User: The target is a NADAR family protein from an Alphaproteobacteria bacterium.

Target sequence: MTEIIPPIEIADDRPINFIETIWHYLSPFSAHQIDIWGESFATVEHAYHWARYNPGPERDAVKAAKSPMECLHLSHIFKKREGVLNPVFDKDAVMEELFRAKLVQHPHVAEILKLTANRGLVKVIGVDPYWGTGPDGAGENRMGKLWLKLREELK

Starting minibinder: MEEEIKKRLKILEELAKEAIKNGDKEEVEKAWQFAIEIFDLAEKNGLEYVVMGDLSKIVAKLMKLL

Predicted complex (target, then binder):
Amino acid sequence: MTEIIPPIEIADDRPINFIETIWHYLSPFSAHQIDIWGESFATVEHAYHWARYNPGPERDAVKAAKSPMECLHLSHIFKKREGVLNPVFDKDAVMEELFRAKLVQHPHVAEILKLTANRGLVKVIGVDPYWGTGPDGAGENRMGKLWLKLREELK
Amino acid sequence: MEEEIKKRLKILEELAKEAIKNGDKEEVEKAWQFAIEIFDLAEKNGLEYVVMGDLSKIVAKLMKLL
């Protein structure tokens, strides 16, 4: 069981990299079960990749992964197969639905989000320019922007 | 346990560096499997927040080769 009540840098204006430290609770990898779409998923990561696939063995396997790291690995391999990807999969809509479910189902994540105050939120990862900052820092950071939107709704 | 995990992260970093240097997909797959093991160990001990920064950087490099 994770205990995360570290001192927070109160006067720090720098954007929060939410894949590290206490802020990891904002990551799709955090160990927060998500009940959605009539299913139960170990993490947001599992649910996101499950939604990416049509019904079939690939979809079943990503849900059954023992960890979000294994889930990511399987999904990276599976996405290259023909006919397996859900043609109506909407990355942004699915992630928003999952983050909203996470906030409702795990109120302490909502408290962590409030603790970010008015700081920027970034997913700093060198290869993901869609969800994160990408290799040159010019990525879209859509996951951070989604959290900023949801944070404003909690006010 | 945190020390054990950090020791394993150093081993993973070397495995990944070698796999990338060789361009060998089997070595990349083995490194990724080791990254999974480290994550699983950390999660069981409530320490995933300690390792995710390092793991995500390593895995990101490995993904380019798979």

How does the binder sit?

Advisor: Its second and third helices cover a target helix and nearby loops. Binder Ile36, Phe39, Met52, Leu55 and Val59 surround target Met69, while Trp32 and Met63 meet target Leu72. Binder Glu29 and Asp40 hydrogen-bond to target His73 and Ser67, respectively. All structures and binding outcomes here are computed, not measured in a lab.

User: Is binding preserved, improved or reduced following Q33R+M52Q+M63L?

Advisor: Reduced, the prediction says, with no reliable pose. Binder Gln33 only grazes the target, but Met52 touches target His24, Phe29 and Met69, and Met63 touches Leu72 and His76. Replacing the methionines may spoil that fit, though no substitution is isolated.

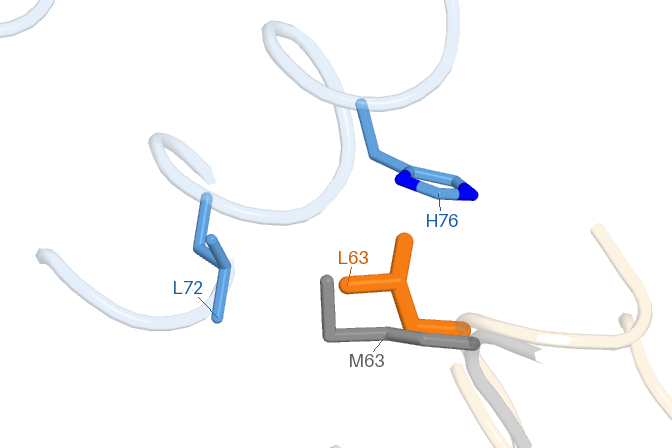
M63L, overlaid on the earlier pose near Leu72 and His76, with the old side chain gray, the new orange and target residues blue. Dashes in these pictures mark polar contacts in a single prediction; only those that persist from model to model count as bonds in the text.

User: Is Y49F likely to gain or lose affinity?

Advisor: Likely neither; predicted affinity holds. In helix 3, phenylalanine keeps the backbone hydrogen bond to target Thr21 and contact with His24, trading Ile4 for Tyr25. The hydroxyl seems dispensable, but the starting design stays.

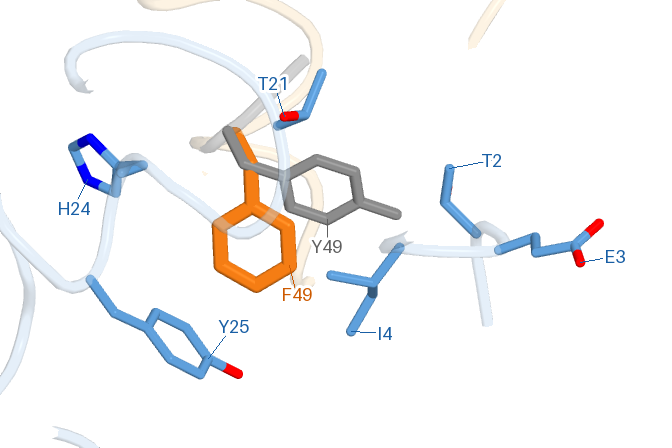
Y49F beside target Ile4, Thr21, His24 and Tyr25.

User: Is E29S+F39M+L55K+M63N an improvement over the running best?

Advisor: No, a large predicted step backward, and the pose becomes uncertain. All four original residues touch the target. Putting charged lysine beside its greasy Met69 is one plausible cause.

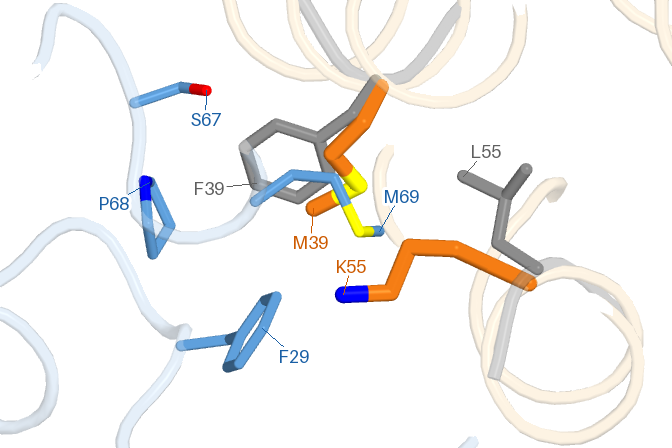
F39M and L55K, overlaid on the earlier pose near target Phe29 and Met69.

User: Is L66D going to bind worse?

Advisor: No, far better in the prediction. At the binder's tail, Leu66 offers only a backbone hydrogen bond to target Lys80. Aspartate forms a salt bridge with that lysine and hydrogen-bonds to target His76, which loses its bond to binder Met63's backbone. A carboxylate seems to suit this basic patch. This becomes the running best.

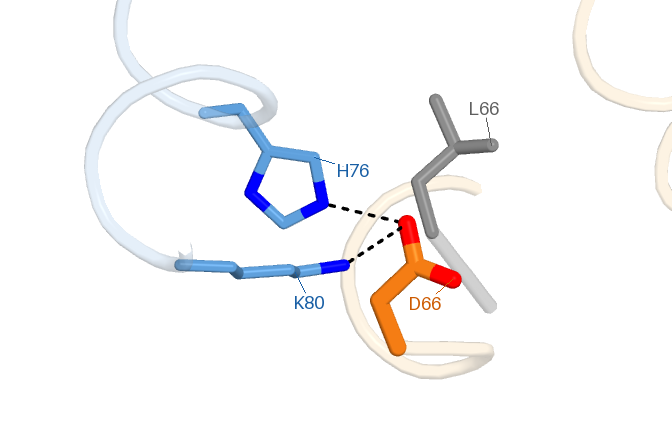
L66D near target His76 and Lys80, with the old binder overlaid on the new pose.

User: What does F39Y+G53E+A60H do to binding?

Advisor: It improves predicted binding, and all three carry forward. Binder Tyr39 keeps phenylalanine's contacts and adds a hydrogen bond to target Phe29's backbone. Glu53 reaches target Glu20 despite their like charges, and His60 retains Val127 but loses Gly126. The new bond may help, but the credit is shared.

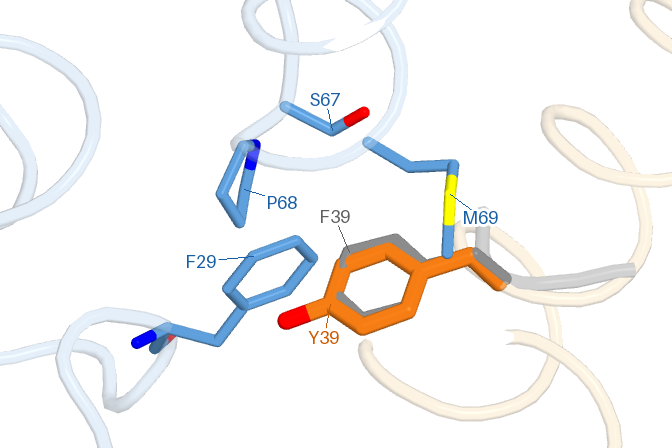
F39Y among target Phe29, Ser67, Pro68 and Met69.

User: Would W32I+Y39F+H60E+D66I gain or lose affinity?

Advisor: It is expected to lose a lot. Binder Ile32 no longer reaches target Leu72, Phe39 drops the bond to Phe29, and Ile66 drops the bond to His76. Glu60 adds contact with target Ile125, but the combined losses probably outweigh it.

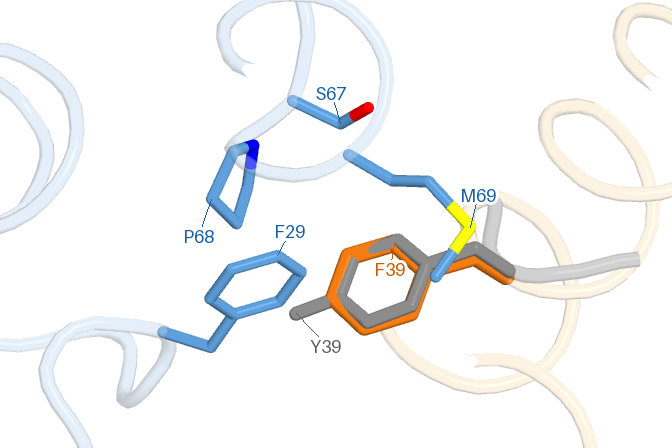
Y39F beside target Phe29, Ser67, Pro68 and Met69.

User: Does E48D+L55D+V59A improve on the running best?

Advisor: No, it is predicted to be much weaker, without a dependable pose. In helix 3, the substitutions shorten Glu48, which meets target His24, and replace two hydrophobic neighbors of target Met69. Burying aspartate there could be costly.

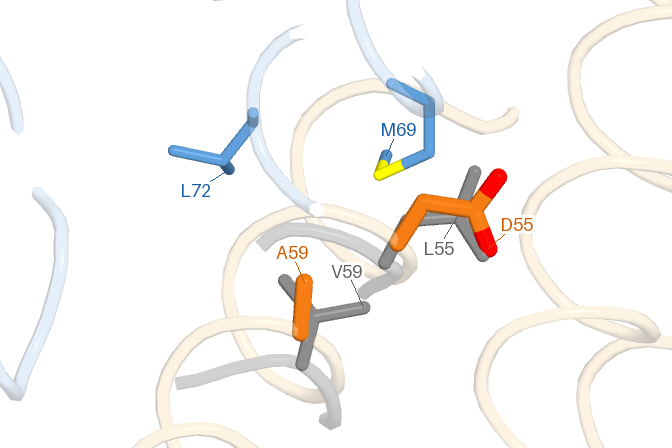
V59A and L55D near target Met69 and Leu72.

User: Will D66L bind worse?

Advisor: Yes, far worse, as modelled. Leucine keeps the backbone bond to target Lys80 but loses contact with His76. Binder Met63 regains its bond to His76, apparently without compensating. This reversal supports the value of aspartate.

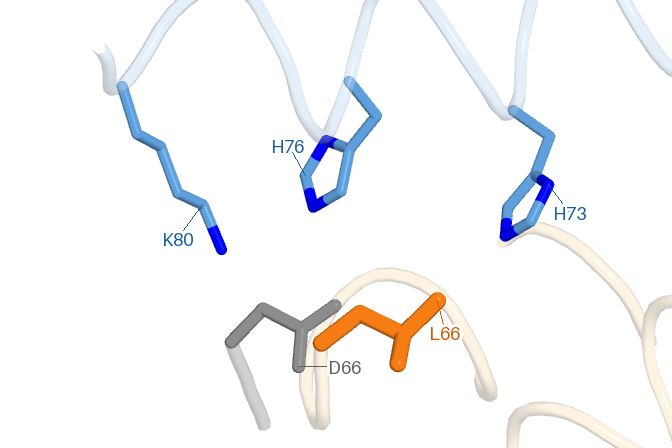
D66L near target His73, His76 and Lys80.

User: Does E53F preserve, improve or reduce binding?

Advisor: It reduces predicted binding. Phenylalanine removes the like-charge pairing with target Glu20 and also touches Ile19, which sounds favorable. However, binder Met52 loses target Met69, so the ring may disturb neighboring packing.

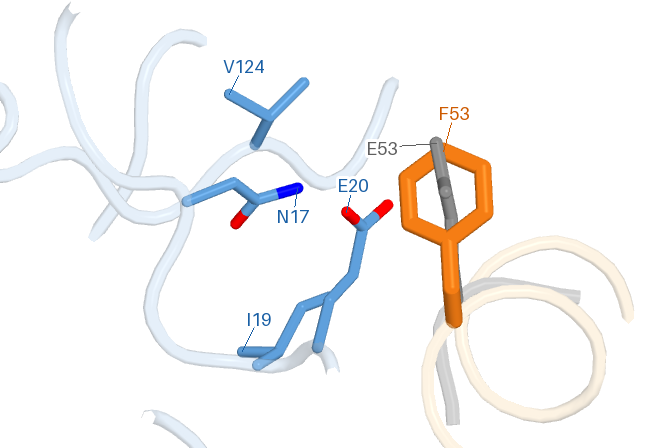
E53F beside target Ile19 and Glu20.

User: Is Q33Y likely to gain or lose affinity?

Advisor: Likely to lose it, by the prediction. In helix 2, Gln33 just brushes target His73, whereas tyrosine rests against it. The contacts don't explain the decline.

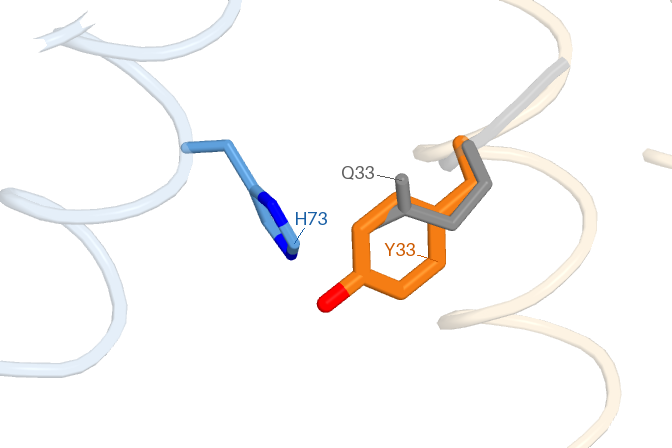
Q33Y beside target His73.

User: Is Q33A an improvement?

Advisor: No, it is predicted to be on par, so Gln33 stays. Alanine makes no lasting contact, and binder Asp66 loses its backbone bond to target Lys80. Glutamine apparently contributes little here.

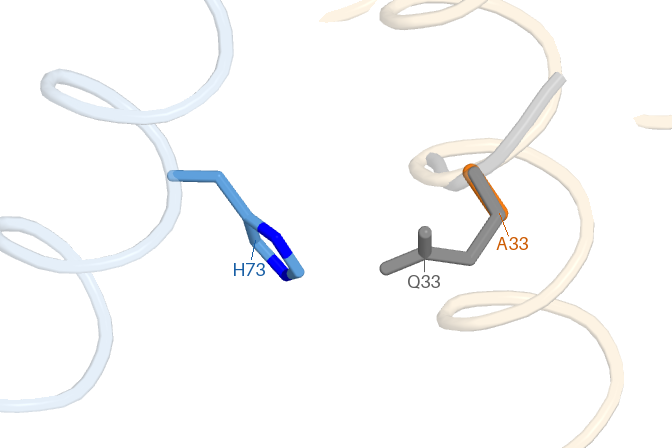
Q33A near target His73.

User: Is F34L+E43S+N45S+L65F going to bind worse?

Advisor: No, the prediction is better, and this becomes the running best. Binder Glu43 skims target Ala31 and Ser67, but none of the new residues steadily touches the target. Binder Met63 gains contact with target Leu72, so the effect may be indirect; its source is unclear.

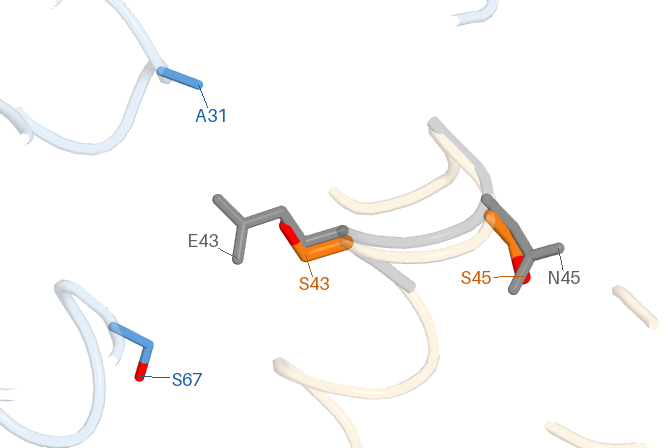
E43S and N45S, with target Ala31 and Ser67.

User: How does binding respond to S45A+E53F+L55Y+D66N?

Advisor: It falls sharply in the prediction. Binder Ala45 stays clear of the target, Phe53 touches target Glu20 and Val124, and Tyr55 still meets Met69. Asn66 removes a charge, though Asp66 only grazes His76 and Lys80 in the running best. Binder Trp32, Met52 and Met63 each lose a contact, suggesting that the larger rings disrupt the fit.

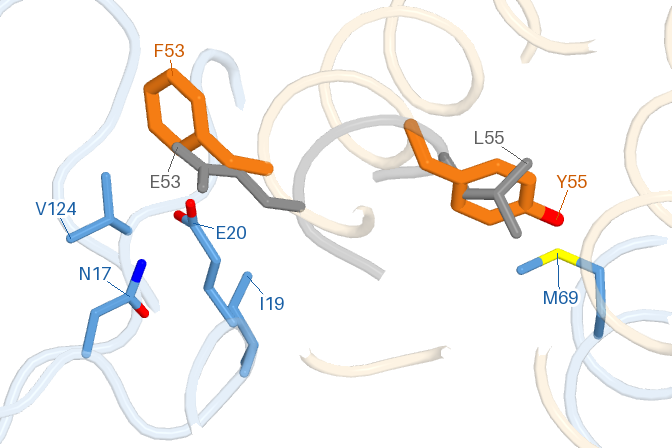
E53F and L55Y near target Glu20, Met69 and Val124.

User: Should A35D gain or lose affinity?

Advisor: A large loss is predicted. In helix 2, Ala35 lies just within reach of target Met69; aspartate presses against it, and the binder shifts. Binder Trp32 and Met63 lose target Leu72, and Val59 loses Met69. This hydrophobic spot probably tolerates the added charge or bulk poorly.

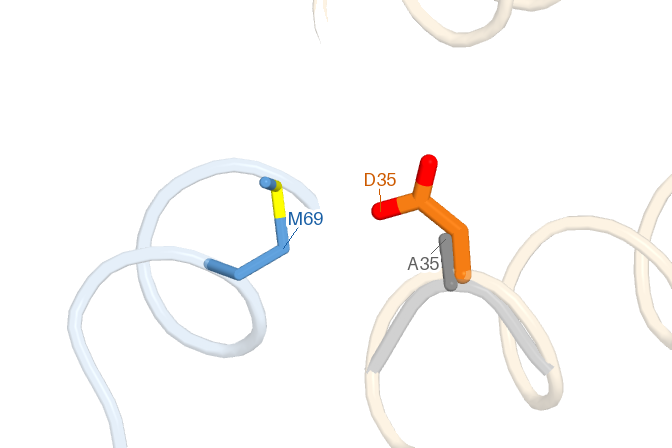
A35D beside target Met69.

User: Does Y39S beat the running best?

Advisor: No, it is a predicted step backward. Serine keeps target Met69 but loses Phe29, Ser67, Pro68 and the hydrogen bond. Binder Met52 also loses Met69. A hydroxyl seems insufficient without the ring to fill the space and position it.

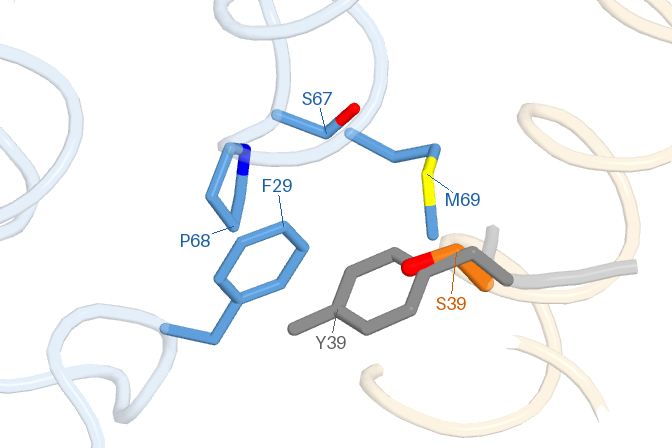
Y39S among target Phe29, Ser67, Pro68 and Met69.

User: Will Q33H+Y39I+Y49F+M52I bind worse?

Advisor: Yes, far worse in the prediction, with no trustworthy pose. Y49F alone is neutral on the starting design, and binder position 33 is peripheral. Suspicion falls on the branched isoleucines replacing Tyr39 and Met52, both partners of target Phe29 and Met69, but neither is isolated.

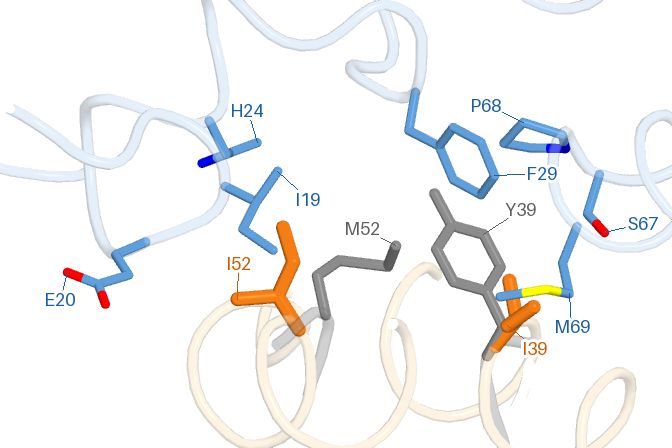
Y39I and M52I, overlaid on the earlier pose near target Phe29 and Met69.

User: Which design is best overall?

Advisor: The one carrying F34L+F39Y+E43S+N45S+G53E+A60H+L65F+L66D. It is predicted to bind far better than the start, with a confidently modelled interface.

Final sequence: MEEEIKKRLKILEELAKEAIKNGDKEEVEKAWQLAIEIYDLASKSGLEYVVMEDLSKIVHKLMKFD

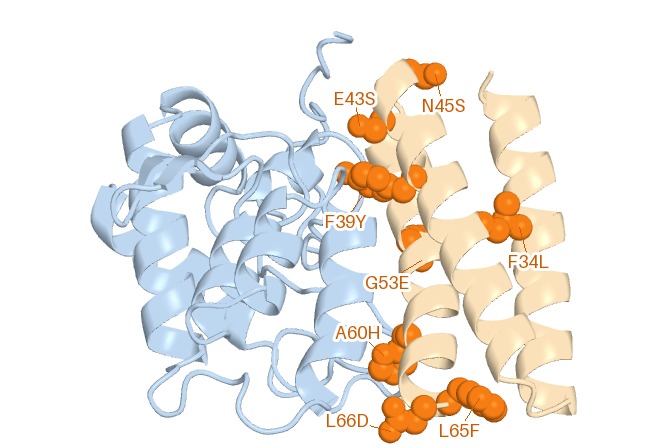
The final complex, with the target pale blue, the binder pale orange and side chains that differ from the start as orange spheres.

User: What does this target want from a binder?

Advisor: The predictions favor hydrophobic cover for target Met69, from binder Ile36, Tyr39, Met52, Leu55 and Val59, and for target Leu72, from Trp32 and Met63. Several of these change only in combination or not at all, so their individual importance is inferred.

On the binder, position 39 favors an aromatic ring, with tyrosine adding a hydrogen bond. Position 66 clearly favors aspartate over leucine, near target His76 and Lys80, although those contacts are faint in the final model. Glu29 and Asp40 supply hydrogen bonds, and position 49 accepts tyrosine or phenylalanine.

The predictions argue against charges beside target Met69, especially aspartate in place of binder Ala35, and against serine at binder position 39, tyrosine at 33 or phenylalanine at 53.